Biochemist: The target is an IS116/IS110/IS902 family transposase from Paenibacillus: MANRETVTKRLNSAVNQIHRWVDIVFPELRQVFKILTCTSSIATLRLFPLPSDISQLNTEQVLAGWKQYVKRHAGVKRAELLITLAKSSVGTTQALHAYKLHLGQLLEEYDLASVSLNRLSMS

The starting binder is a nanobody: QVKLEESGGGLVQAGRSLRLSCAASEHTSNVFAMGWFRQAPGKERESVAVIFLKNGETSYADSVKGRFTISRDNAKKTLYLQMNSLKPEDTAVYYCAAQGRTVGYGNSWGQGTQVTVSS

Backbone model:
């Protein structure tokens, strides 16, 4: 079983890489969510990570997606802001397939580290 | 790799109905959500309807609410879009899409099926 220090380092690394990913691909997400690791922000990254994925949606569709992951998800105003900012995003439009694959790996690492840290806290 | 194959498009008179089908490959256990998108000439692609496979929750574009119904046959791994009361503005290429449970993986698009609604 990994100790707490090792698991914390893995979590921090995943979080740092998610921040870097966001700054390249969808920097405006920081204007929607002050804390990028809050549950609604993570749900956004799982469901529709690219500005182009979001710009194709209306607010109801964003809210329905968040509901799949989060009990107390962000509201209509946050969904409207997300869509507005996605439509005018300055994030990269190159190599998007590779960026989506990488984000998927980062979220898996984030999830594994979060579960491991929770398990160690309960022991 | 998930492969998606749309069918059911065609030419139809306004006011009539059409049903689109999307067959998915046998390996859909990693699919989180499926949906229909459309692109009309000169416009950006837009989401029409989405279904989340775990709980069956659906979501629709405002322009199709009450007229279109998304559904899935769990046994056949087939996605449907029932399109009633069709209007000329529904004319577009309709794409089936699947979103994987691991983000960035398995997001797949079909080749599209043309729906043309004449007045």
């Amino acid at each position: 079983m990994a100790n707490r220090e090792t698991v914390t380092k893995r979590l921090n690394s995943a979080v740092n890489q998610i921040h870097r990913w966001v700054d390249i691909v969808f920097p405006e997400l920081r204007q929607v969510f002050k804390i990028l690791t809050c549950t609604s922000s993570i749900a956004t990254l799982r469901l529709f990570p690219l500005p182009s994925d979001i710009s194709q949606l209306n607010t109801e569709q964003v809210l329905a997606g968040w509901k799949q992951y989060v009990k107390r998800h962000a509201g209509v105003k946050r969904a409207e802001l997300l869509i507005t900012l996605a439509k005018s995003s300055v994030g990269t439009t190159q190599a998007l397939h590779a960026y989506k694959l990488h984000l998927g790996q980062l979220l898996e690492e984030y999830d594994l580290a979060s579960v491991s840290l929770n398990r160690l806290s309960m022991s | 790799q998930v492969k998606l194959e749309e069918s059911g498009g065609g030419l139809v008179q306004a006011g009539r109905s059409l049903r689109l089908s999307c067959a998915a490959s046998e390996h859909t256990s990693n699919v989180f959500a499926m949906g229909w998108f459309r692109q009309a000439p000169g416009k950006e692609r837009e989401s029409v309807a989405v279904i989340f496979l775990k709980n069956g929750e659906t979501s629709y574009a405002d322009s199709v609410k009450g007229r279109f119904t998304i559904s899935r046959d769990n046994a056949k791994k087939t996605l449907y879009l029932q399109m009633n009361s069709l209007k000329p503005e529904d004319t577009a290429v309709y794409y089936c899409a699947a979103q994987g449970r691991t983000v960035g993986y398995g997001n797949s698009w079909g080749q599209g099926t043309q729906v043309t609604v004449s007045s």

Where is the site?

Structural biologist: On the target's helices and loops spanning L45 to Y69 and L96 to L107. Numbering is sequential along each chain, with no antibody scheme. All structures and binding effects here are predicted rather than measured.

Biochemist: What do the binder mutations S59V, Q99M and V103G do?

Structural biologist: This variant is far superior by the score and becomes the best design so far. The start has no reliable placement. Now V59 in CDR2 rests against target E60 and Q61, while in CDR3, M99 grazes target L57 and G103 skims target K100, L101 and G104. Glycine may let the loop approach that helix, but the credit is shared.

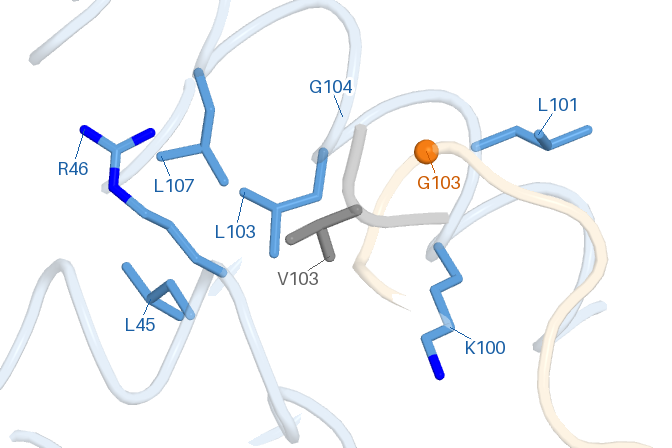
V103G, old side chain gray and new orange, with target K100, L101 and G104 in blue. Only one of the repeated predictions is pictured each time, with dashes for its possible hydrogen bonds; the description keeps to bonds found in a majority of the models.

Biochemist: And adding T102A?

Structural biologist: Superior by the score, so it stays. Alanine gives up threonine's hydrogen bonds to the backbone of target L45 and R46, but keeps the backbone-to-backbone bond with R46 and packing against R46 and L103. Binder G100 and G103 gain backbone bonds to target K100, suggesting that the smaller side chain lets CDR3 settle.

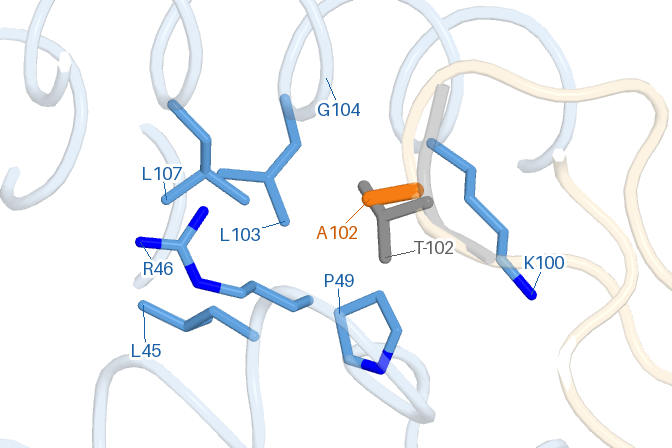
T102A with target L45, R46, K100 and L103.

Biochemist: What about V59S, R101N and A102G?

Structural biologist: Far inferior to the best design so far. No dependable binding mode remains. The mutations remove valine's packing, arginine's hydrogen bond to target Y69 and alanine's methyl group, any of which could matter.

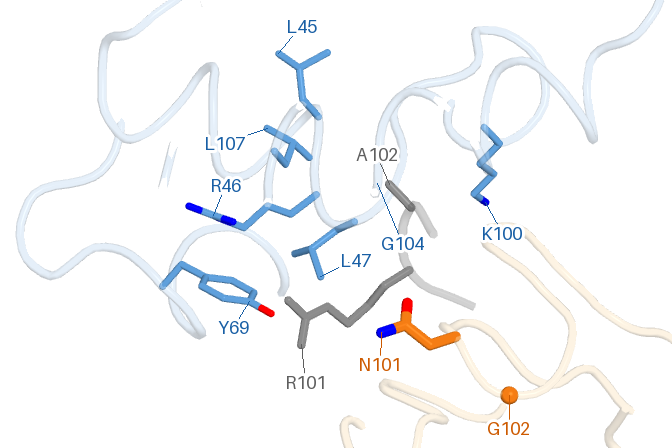
A102G and R101N, laid onto the earlier design's pose, with target R46 and Y69.

Biochemist: F52Y with A102F?

Structural biologist: By the score, that pair is far inferior. Y52 keeps its packing on target A64, G65 and Q68 and adds a hydrogen bond to Q61's backbone. But F102 trades target R46 and L103 for G104, the binder shifts, and both backbone bonds to target K100 disappear. The ring at 102 is probably too bulky.

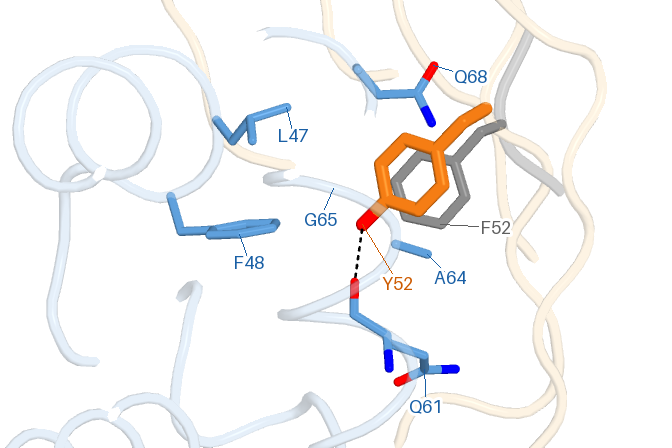
F52Y with target Q61, A64, G65 and Q68.

Biochemist: How do N55M, Y105V and G106A fare?

Structural biologist: The variant is inferior. M55 still bonds to target Q68, now through its backbone. V105 loses tyrosine's light touch on target H97, which A106 now brushes. Binder N107 gains a bond to target K100, but binder E57 loses its salt bridge to target K67, possibly the greater cost.

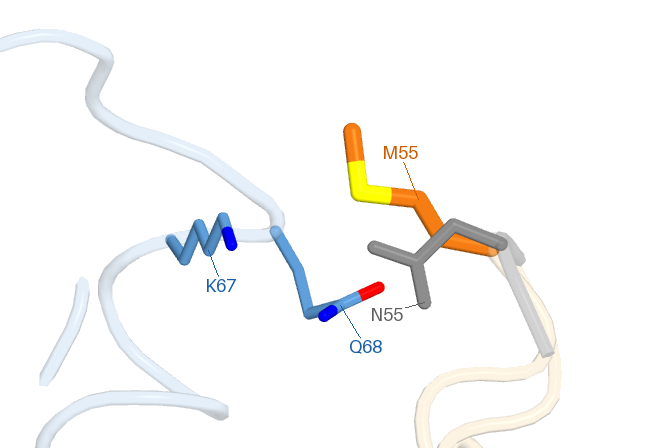
N55M with target K67 and Q68.

Biochemist: K54R, E57I and A102S?

Structural biologist: Far inferior by the score, with no trustworthy placement. Previously, K54 bonds to the backbone of target Q68, E57 pairs with target K67, and A102 nestles against target R46 and L103. Isoleucine cannot form that salt bridge, though its effect is not isolated.

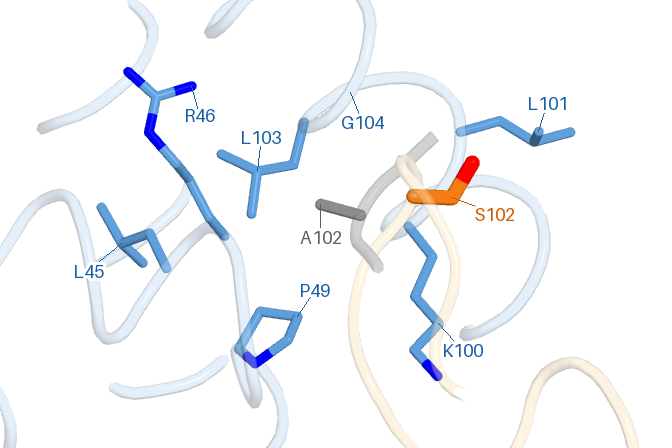
A102S with target R46 and L103.

Biochemist: What does Y105T do alone?

Structural biologist: It is about level by the score, so tyrosine stays. A glancing contact with target H97 becomes a backbone hydrogen bond, suggesting that the ring contributes little in this design.

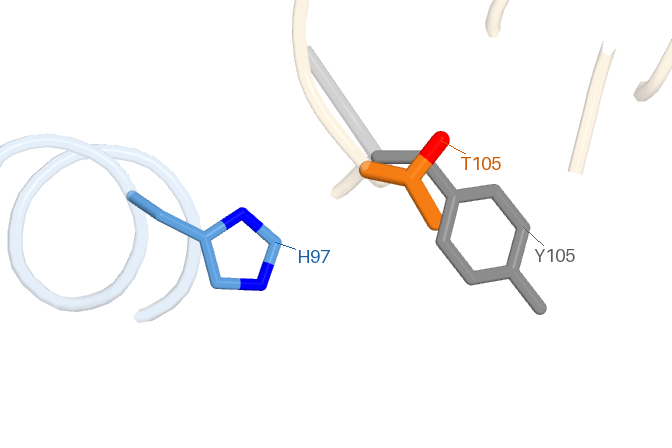
Y105T with target H97.

Biochemist: And G100Q with G106E?

Structural biologist: This variant is superior by the score, and both mutations carry forward. Q100 retains the backbone bond to target K100. E106 lies against target L96, where glycine only grazed K100, while binder N55 loses its bond to target Q68. Glutamate may suit the nearby lysine and glutamine may stiffen the loop, but their contributions cannot be separated.

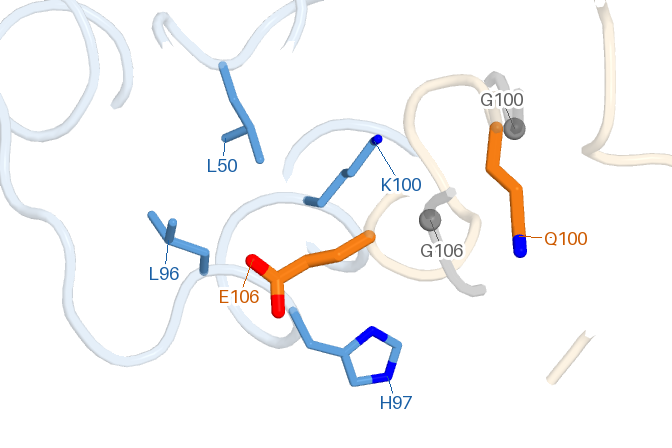
G106E and G100Q with target L96, H97 and K100.

Biochemist: What happens with F32W, A102Y and G103Y?

Structural biologist: The result is far inferior. W32 in CDR1 still contacts target L47 and F48. Both tyrosines find packing, but their positions lose the backbone bonds to target R46 and K100, and neighbouring CDR3 contacts go too. Large rings plausibly hold the loop away.

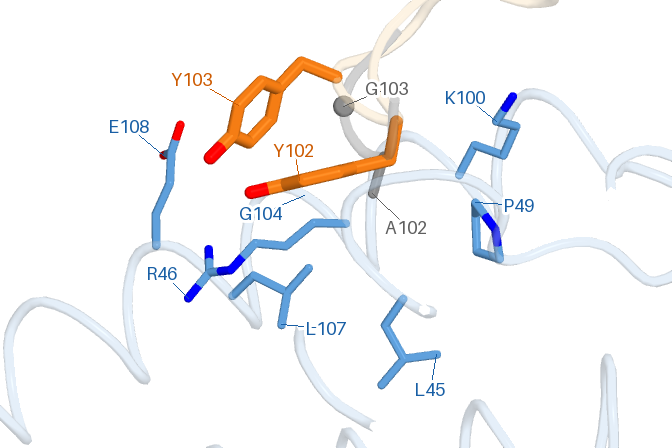
A102Y and G103Y with target R46, K100, G104 and E108.

Biochemist: N55D with A102T?

Structural biologist: Inferior by the score. D55 only brushes target K67 and Q68, much as asparagine brushed Q68. Threonine regains its bonds to target L45 and R46, but binder Q100 and G103 lose theirs to target K100. This mirrors T102A: extra local bonds seem to cost the loop its fit.

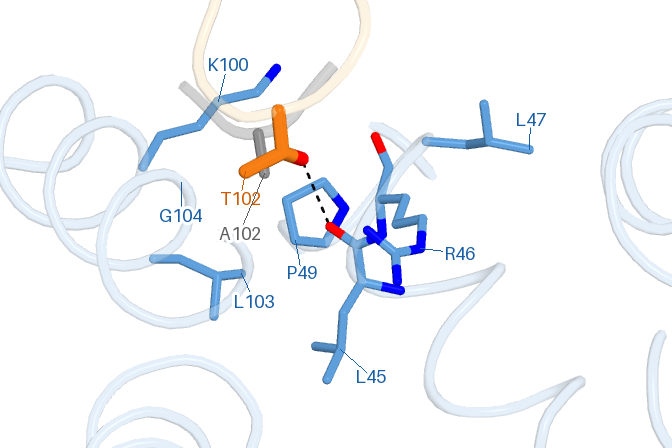
A102T with target L45, R46 and K100.

Biochemist: How about Q100G and G103V?

Structural biologist: Together they are far inferior. Both positions lose their backbone bonds to target K100, and V103 instead presses on target G104 and E108. Binder packing on target L96, H97 and L103 also goes, despite new hydrogen bonds elsewhere. Branched valine may act as a wedge.

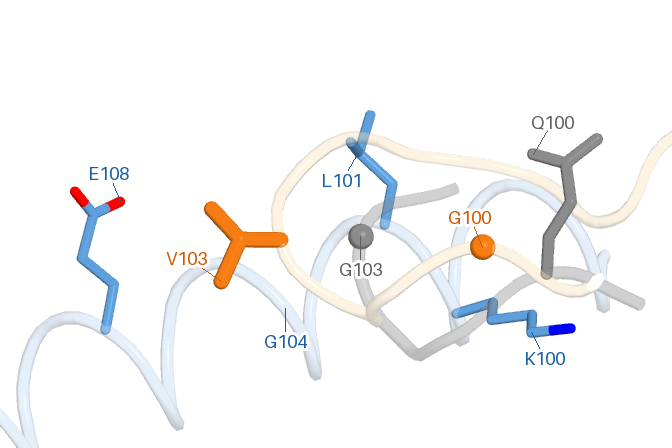
G103V and Q100G with target K100, G104 and E108.

Biochemist: And K54R with G103A?

Structural biologist: Also far inferior by the score. R54 bonds to the backbone of target Q68, a residue lysine now hardly reaches. Yet A103 and binder Q100 lose their bonds to target K100. Even a methyl may be too much at 103, although arginine could share the blame.

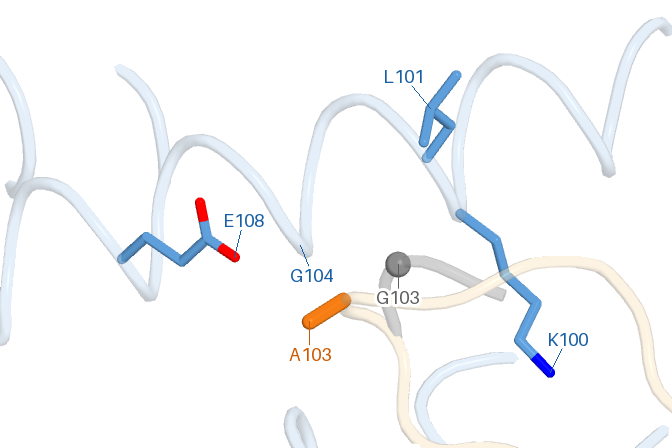
G103A with target K100, L101, G104 and E108.

Biochemist: A102N and G104A?

Structural biologist: That variant comes out far inferior. N102 keeps the backbone bond to target R46 but loses alanine's packing, and A104 makes even less contact than glycine. The binder gains contacts around target Q56 to N58 while losing bonds to target K100, as though tilting away from CDR3.

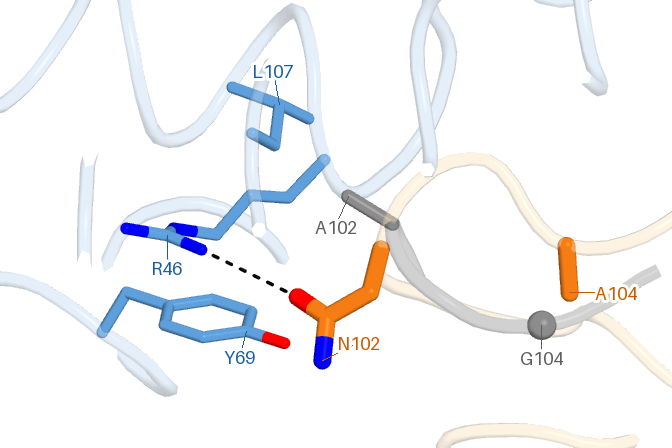
A102N and G104A, with the old binder laid onto the new pose, near target R46, Y69 and L107.

Biochemist: What does E106K do?

Structural biologist: The charge reversal is inferior by the score. Glutamate's packing against target L96 is lost and lysine finds no stable partner, although binder N55 regains its bond to target Q68. Repulsion from target K100 is a plausible cause.

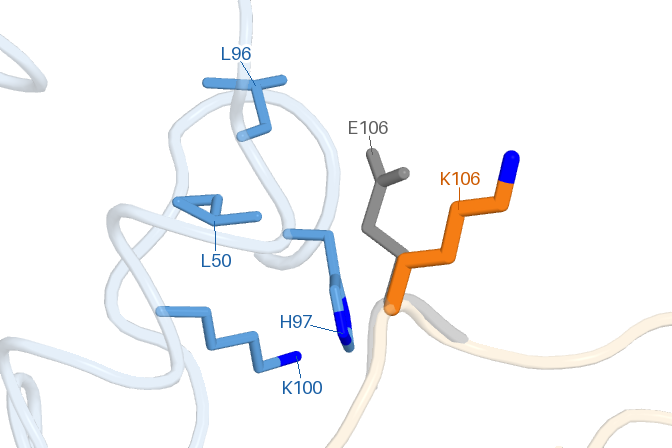
E106K with target L96, H97 and K100.

Biochemist: And M99Q, Q100G and G103V?

Structural biologist: Far inferior by the score. Restoring these starting residues leaves no credible pose, where before M99 grazes target L57 and the other two bond to target K100. Apparently binder V59, A102 and E106 cannot hold the arrangement by themselves.

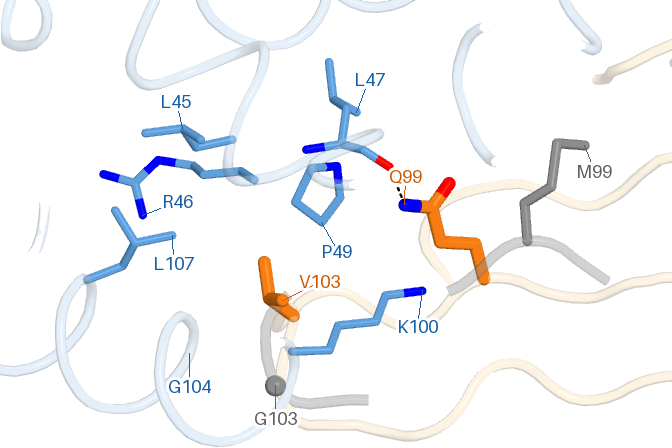
G103V and M99Q with target R46, K100 and G104.

Biochemist: Which design is best overall?

Structural biologist: The one carrying S59V, Q99M, G100Q, T102A, V103G and G106E, far superior to the start by the score and with a confidently predicted interface: QVKLEESGGGLVQAGRSLRLSCAASEHTSNVFAMGWFRQAPGKERESVAVIFLKNGETVYADSVKGRFTISRDNAKKTLYLQMNSLKPEDTAVYYCAAMQRAGGYENSWGQGTQVTVSS

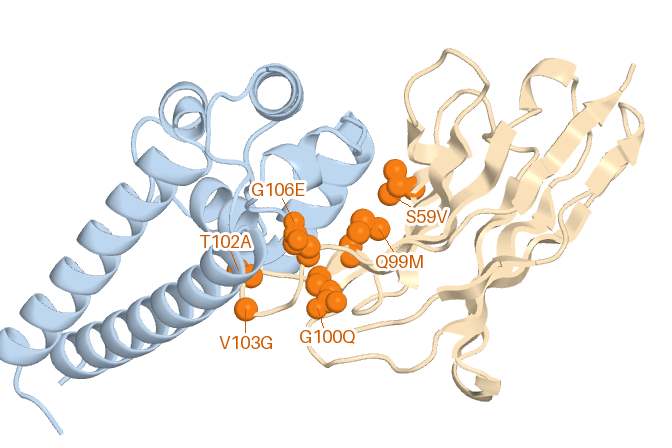
The final complex, target pale blue and binder pale orange, with side chains that differ from the start as orange spheres.

Biochemist: So what does this target want from a binder?

Structural biologist: The predictions favor a CDR3 whose backbone comes close enough to bond with target R46 and K100. That means alanine at 102 and, judging from combined mutations, glycine at 103. Glutamine at 100 with glutamate at 106 is favored, while 105 tolerates tyrosine or threonine.

Around that loop, the modelled interface uses aromatic and nonpolar side chains: binder F32 on target L47 and F48, binder F52 on target A64, G65 and Q68, binder V50 and V59 on target Q61, and framework F37 and W109 on target Q56. Binder E57 and K65 form salt bridges with target K67 and E60, respectively. None of these is varied alone.

Avoid bulk at 102, any side chain at 103 and lysine at 106. An added local contact is not expected to improve binding if it costs the backbone bonds to target K100.